Mutating a nanobody against a DUF4907 domain-containing protein

A protein surface that mixes greasy side chains with charges and exposed backbone poses a problem of balance. A binder must cover the nonpolar parts while offering hydrogen bonds to the polar groups that lose their water. The site considered here, on a DUF4907 domain-containing protein from Adhaeribacter, spreads such a mixture across strands, loops and a little helix.

Target sequence: MLKTFKSLLLLTFVFSMITGCEGLEKTDKIRSEVLTEVKGKSLVYEMYLTGLDKYRYVYKLAGPQDTTQLFETSFTDASGNYASMELEQTRKGLKIILDRPIEKQTKTVEGVTFELEGTK

Starting nanobody (VHH): QVQLQESGGGLVQPGGSLRLSCAASGSISSLNIVGWYRQAPGKQREPVAISLGEDTLRYAEPVKGRFTISRDNAQNKVYLQMNSLKPEDTAVYYCWLFSMREGAGSWGQGTQVTVSS

All structures and effects described here come from computational prediction, and none has been confirmed by experiment. Residues are numbered sequentially along each chain, without an antibody numbering scheme.

At the start, all three of the nanobody's binding loops (CDRs) take part. CDR1 meets target I30, CDR2 reaches target D28, L49, G51 and L52, and CDR3 touches target I30, R31 and G80. Framework residues Y37, P47 and W107 lie against the target's loops.

1. The first mutation is W96R, at a CDR3 tryptophan that rests on target G80. The mutant is expected to bind about as well as the starting design, which stays the best design so far. R96 hydrogen-bonds to the G80 backbone and the nanobody shifts. Among other changes, binder R45 gains a bond to the backbone of target S79, while binder R58 loses its bond to target G51. The gains and losses appear to cancel.

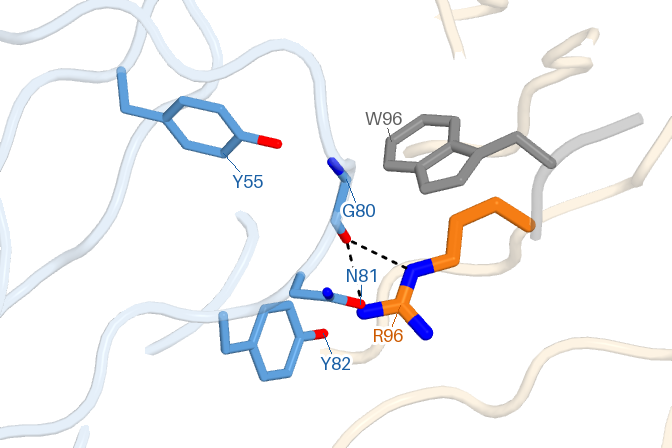
W96R beside target Y55, G80, N81 and Y82, with the old side chain gray, the new one orange and target residues blue, as in every close-up. Each close-up shows one of several predicted models, with close polar atoms joined by dashes; the text goes by what most predictions agree on, which may be fewer bonds.

2. In CDR2, I50S puts serine in place of an isoleucine that leans on target L52. A much weaker binder is expected, and the mutant cannot be placed reliably on the target. Serine is probably too small and polar to cover the leucine.

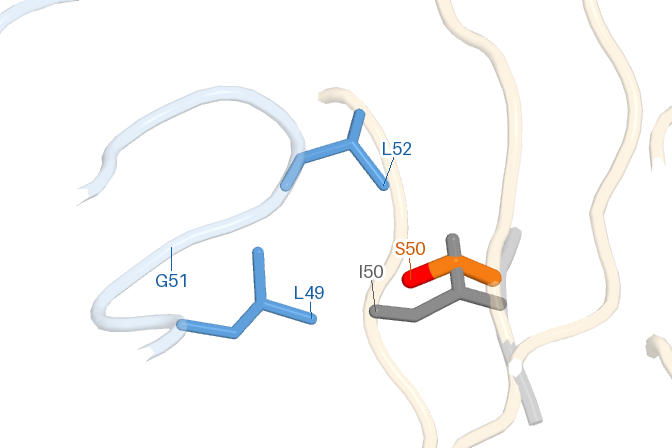
I50S with target L49, G51 and L52.

3. R58H alters a CDR2 arginine that forms a salt bridge with target D28, hydrogen-bonds to the backbone of target L49 and G51, and lies against G51. This mutant is expected to be a weaker binder, with an uncertain binding geometry. Histidine, shorter and mostly uncharged, is unlikely to reach both the carboxylate and the backbone.

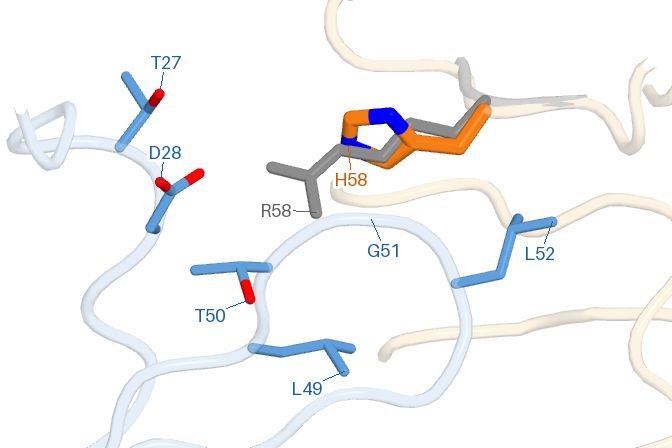
R58H laid onto the earlier design's pose, with target D28, L49 and G51.

4. Binder L52, in CDR2, only grazes target T27 and I30. With L52W, the nanobody is expected to be a far weaker binder. No dependable structure emerges, but a plausible reading is that the position lacks room for an indole ring. A light contact need not mean that there is a cavity to fill.

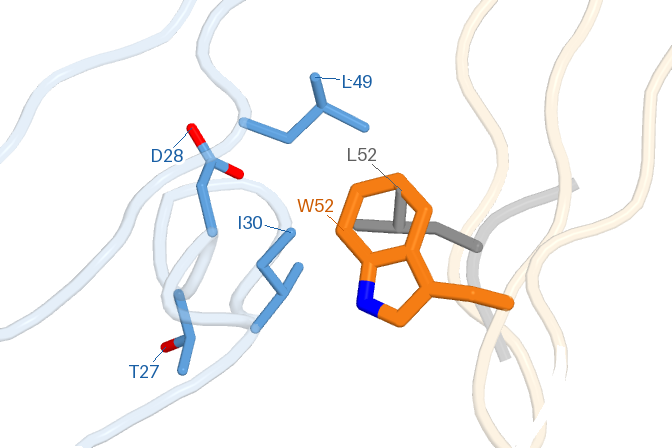
Binder L52W with target T27, D28, I30 and L49.

5. Y59M+E102Q+A104F changes CDR2 and CDR3 residues that brush target L52, R31 and Y82, respectively. The combination is expected to bind much more weakly, and its position on the target is unresolved. It removes a ring, neutralizes a charge and adds a ring elsewhere, so no single mutation can be blamed.

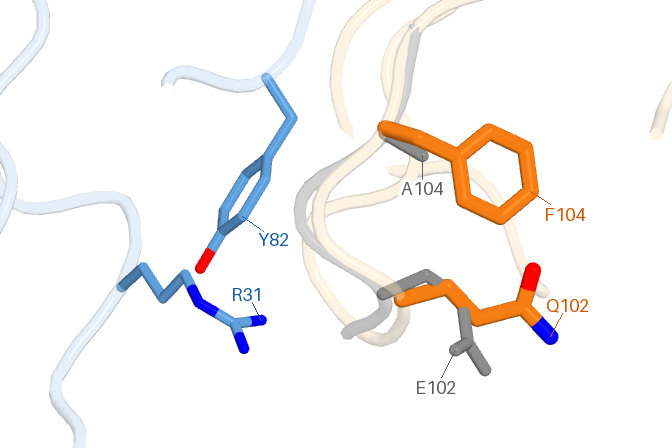
E102Q+A104F laid onto the earlier design's pose, with target R31 and Y82.

6. R101L replaces a CDR3 arginine whose backbone hydrogen-bonds to target R31. Expected binding is essentially unchanged, and the starting design stands. L101 keeps the bond, which probably explains why so different a side chain is tolerated. Elsewhere, binder L52 gains packing against target I30 as binder F98 loses it, and binder W107 eases off target S79.

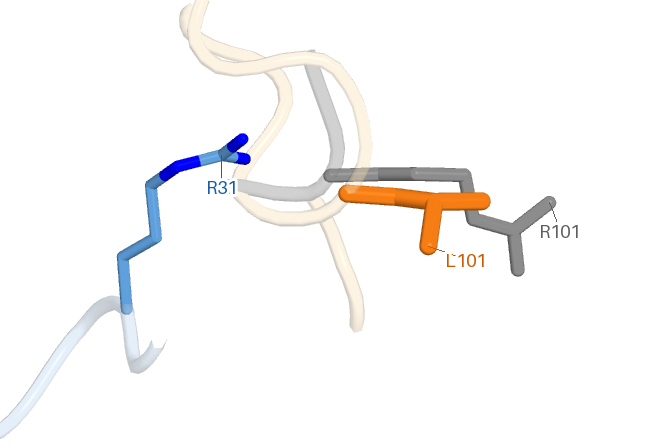
R101L with target R31.

7. R58K substitutes lysine for the arginine that pairs with target D28 and bonds to the backbone of target L49 and G51. The result is expected to be a weaker binder, and no trustworthy pose is found. Lysine keeps the charge but lacks arginine's flat array of hydrogen-bond donors, on which the interface may depend at this stage.

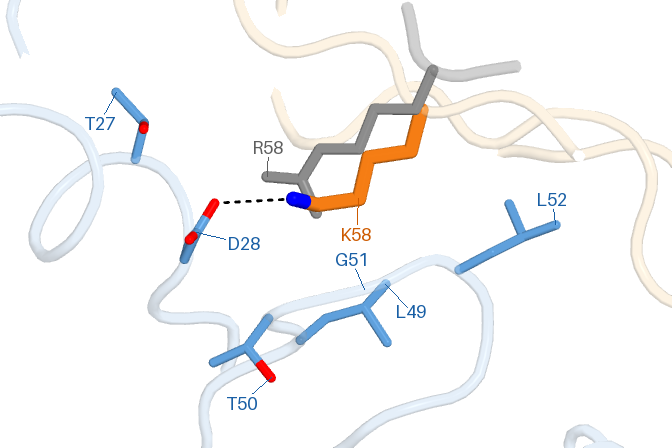
R58K with target D28, L49 and G51.

8. W96Y gives the binder a smaller aromatic ring where tryptophan covers target G80. The mutant is expected to be a much weaker binder, and its contacts cannot be assigned. Since arginine is tolerated here, aromatic character does not seem to be the requirement. Reach and a side-chain NH donor, shared by tryptophan and arginine, may matter more.

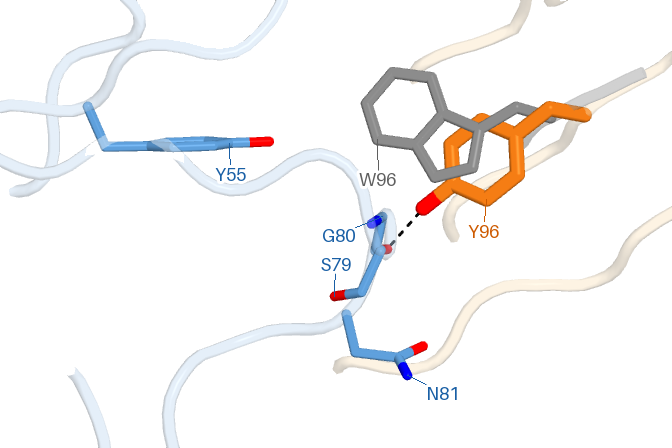
W96Y with target Y55, S79, G80 and N81.

9. G105S adds a small side chain to a CDR3 glycine in glancing contact with target G80 and N81. A stronger binder is expected, and it becomes the best design so far. S105 hydrogen-bonds to the G80 backbone. Binder Y37 moves from target A78 to G80, binder F98 meets target Y82, and binder W107 trades its bond to the target S79 backbone for one to N81. Serine probably helps seat the nanobody against this loop, where the target's glycine leaves backbone accessible.

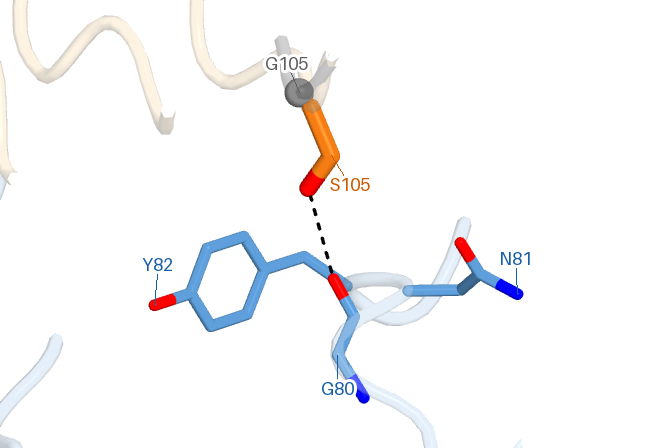
G105S with target G80, N81 and Y82, the old binder laid onto the new pose.

10. With G105S carried forward, I33W enlarges the CDR1 residue that sits against target I30. Binding is expected to be far weaker, with no well-defined complex. The isoleucines presumably fit closely already, leaving too little space for tryptophan.

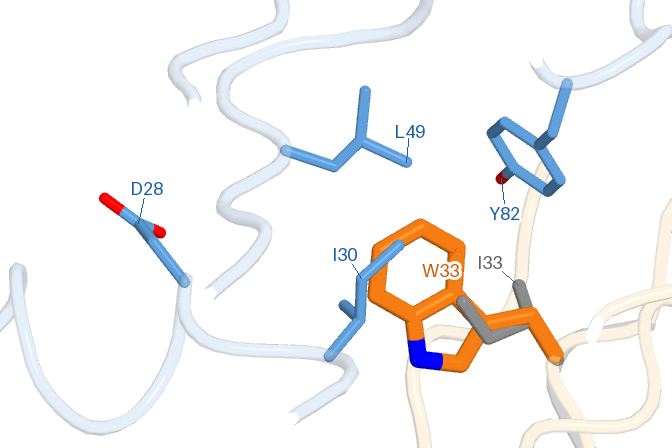
I33W laid onto the earlier design's pose, with target D28, I30, L49 and Y82.

11. M100R changes a CDR3 methionine that lies along target I30 and bonds through its backbone to target R31. This mutant is expected to be a stronger binder, so M100R joins G105S in the best design so far. R100 makes the same contacts, which therefore do not explain the gain. Its hydrocarbon stem may stand in for methionine while its charged tip suits the polar surroundings.

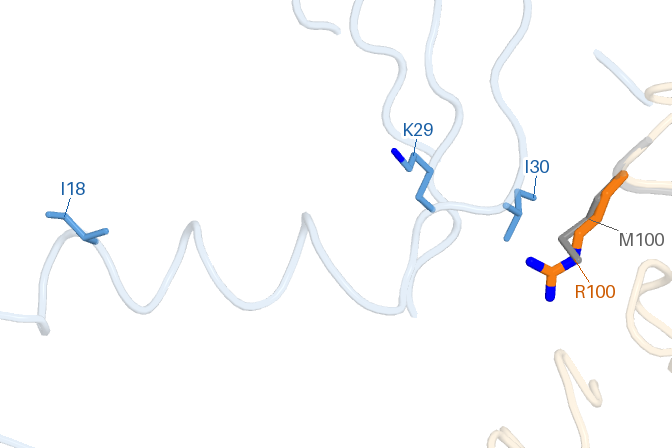
M100R with target I18, K29 and I30.

12. T56N+R101L+E102T spans CDR2 and CDR3. Beforehand, T56 has no lasting contact, R101 bonds through its backbone to target R31, and E102 scarcely reaches that residue. The expectation is a stronger binder, and all three mutations are kept. N56 hydrogen-bonds to the backbone of target T27, the backbones of L101 and T102 bond to target R31, and binder R100 gains bonds to the backbone of target K29 and I30. This wider network is a likely cause, although no mutation can be credited alone.

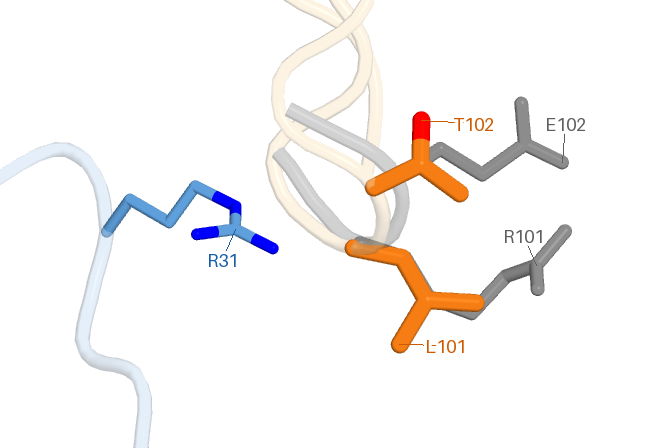
R101L+E102T with target R31.

13. N56E places an acid where the new CDR2 asparagine bonds to the backbone of target T27. The mutant is expected to be a comparable binder and is not adopted. E56 rests against target K26 instead, binder W96 gains packing on target G80, and binder R100 loses its bond to target K29. The asparagine's bond thus seems replaceable.

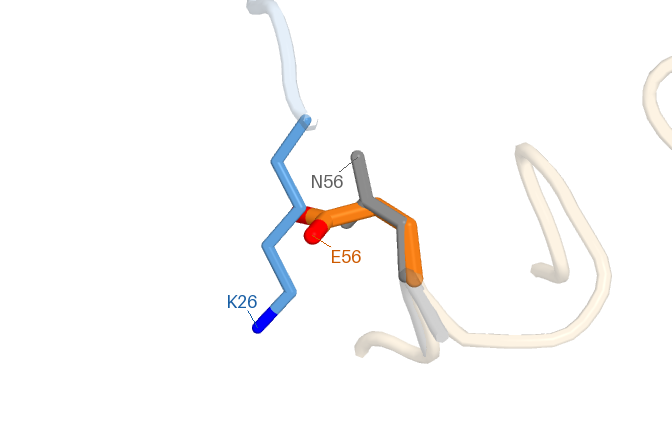
N56E with target K26, the old binder laid onto the new pose.

14. R100W exchanges the binder arginine that now covers target I30, bonds to the K29 and I30 backbone, and holds target R31 through its own backbone. A far weaker binder is expected. Yet W100 retains these contacts, apart from the K29 bond, and adds packing against R31. Because N56E loses the same bond without penalty, the contacts explain little. The rigid ring or the missing charge may be responsible.

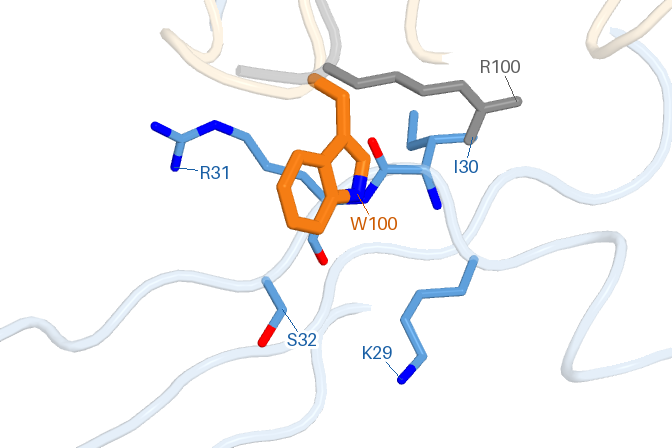
R100W with target K29, I30, R31 and S32.

15. R58T shortens the binder arginine, which by now pairs with target D28, bonds to the backbone of target T27, L49 and G51, and presses on target G51 and L52. The mutant is expected to be a weaker binder than the best design so far. T58 preserves the packing but none of the polar contacts, suggesting that packing alone is insufficient here.

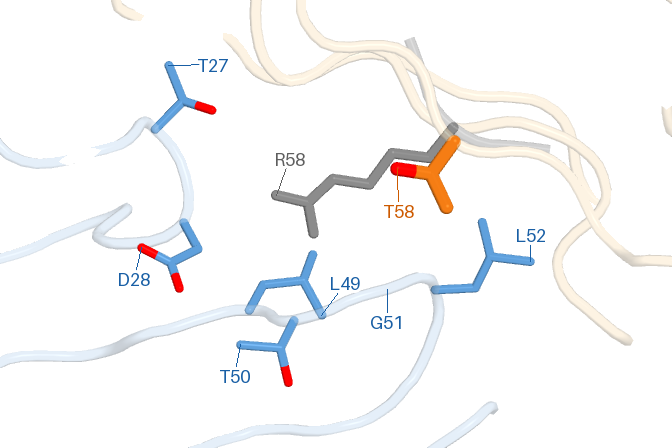
R58T with target T27, D28, L49, G51 and L52.

16. R58K is made again, now on the best design so far, where the arginine engages target D28 and the T27, L49 and G51 backbone. This time expected binding holds level, and arginine is retained. K58 keeps the salt bridge and packing but gives up the backbone bonds. Binder L52 and N56 gain contacts with target D28 and binder I50 with target L49, while binder R100 loses its bond to target I30. Set beside R58T, this suggests that a long, positive side chain can suffice when its neighbours lend support.

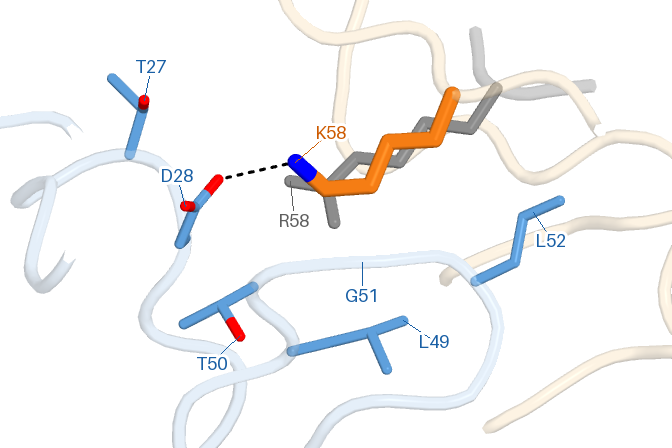
R58K with target T27, D28, L49, G51 and L52.

17. N56S+R58V+S99Y alters the asparagine bonded to target T27, the arginine paired with target D28, and a CDR3 serine that skims target R31. This mutant is expected to be a much weaker binder. S56 and Y99 find no stable partner, and V58 touches only target L52. The pose shifts, and binder F98 and R100 loosen their hold on target I30. The lost salt bridge probably contributes, but the mutations' effects cannot be separated.

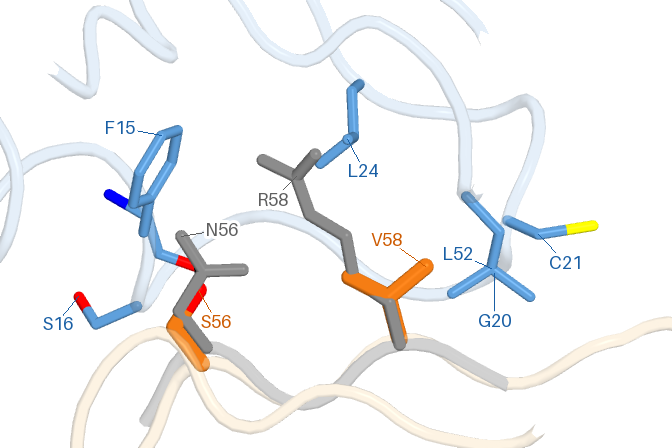
N56S+R58V with target F15, S16, G20, C21, L24 and L52, the old binder laid onto the new pose.

18. L52V trims the binder leucine that lightly touches target T27 and I30. No appreciable change in binding is expected, so leucine stays. V52 makes equally faint contact, and binder N56 loses its bond to target T27 at no evident cost. Taken with L52W, this suggests that the position accepts a smaller side chain more readily than a larger one.

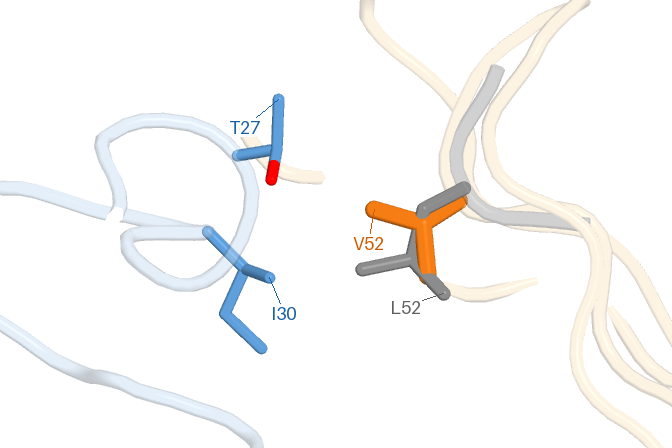
Binder L52V with target T27 and I30.

19. T102S removes a methyl group from the CDR3 threonine whose backbone bonds to target R31. The mutant is expected to be neither a stronger nor a weaker binder, and threonine remains. S102 makes the same bond, so the methyl appears dispensable.

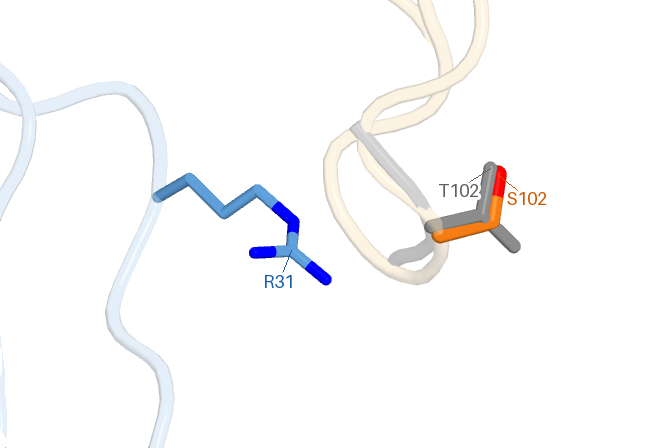
T102S with target R31.

The best design overall is mutant 12, which carries T56N+M100R+R101L+E102T+G105S. It is expected to be a much stronger binder than the starting nanobody, and its interface is predicted with confidence.

Final sequence: QVQLQESGGGLVQPGGSLRLSCAASGSISSLNIVGWYRQAPGKQREPVAISLGEDNLRYAEPVKGRFTISRDNAQNKVYLQMNSLKPEDTAVYYCWLFSRLTGASSWGQGTQVTVSS

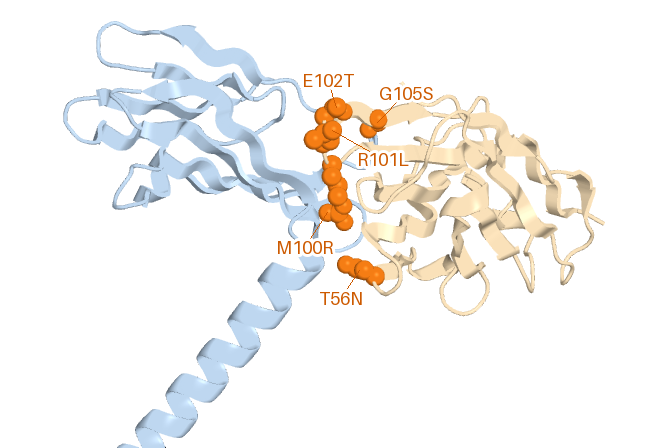
The whole final complex, with the target pale blue, the binder pale orange and the side chains that differ from the start as orange spheres.

On this target, the predictions favor aliphatic side chains of moderate size over the nonpolar patches, with binder I33 on target I30, assisted by F98, and binder I50 on target L52. Beside these, they favor a long, positive residue at binder position 58 to pair with target D28. Arginine is the safer choice, since lysine matches it only in the improved interface.

Around this core, the predictions favor hydrogen bonds involving backbone. The target's G80 loop suits serine at binder position 105 and tryptophan at 96, where arginine is also tolerated in the starting design, with framework Y37 and W107 alongside. The stretch from target K29 to R31 suits arginine at binder position 100. Binder positions 101 and 102 hold target R31 through their main chain and allow some variation in side chain, as does position 56.

The changes to avoid, by the same predictions, are tryptophan at binder position 33, 52 or 100, serine at 50, tyrosine at 96, and a short or uncharged residue at 58.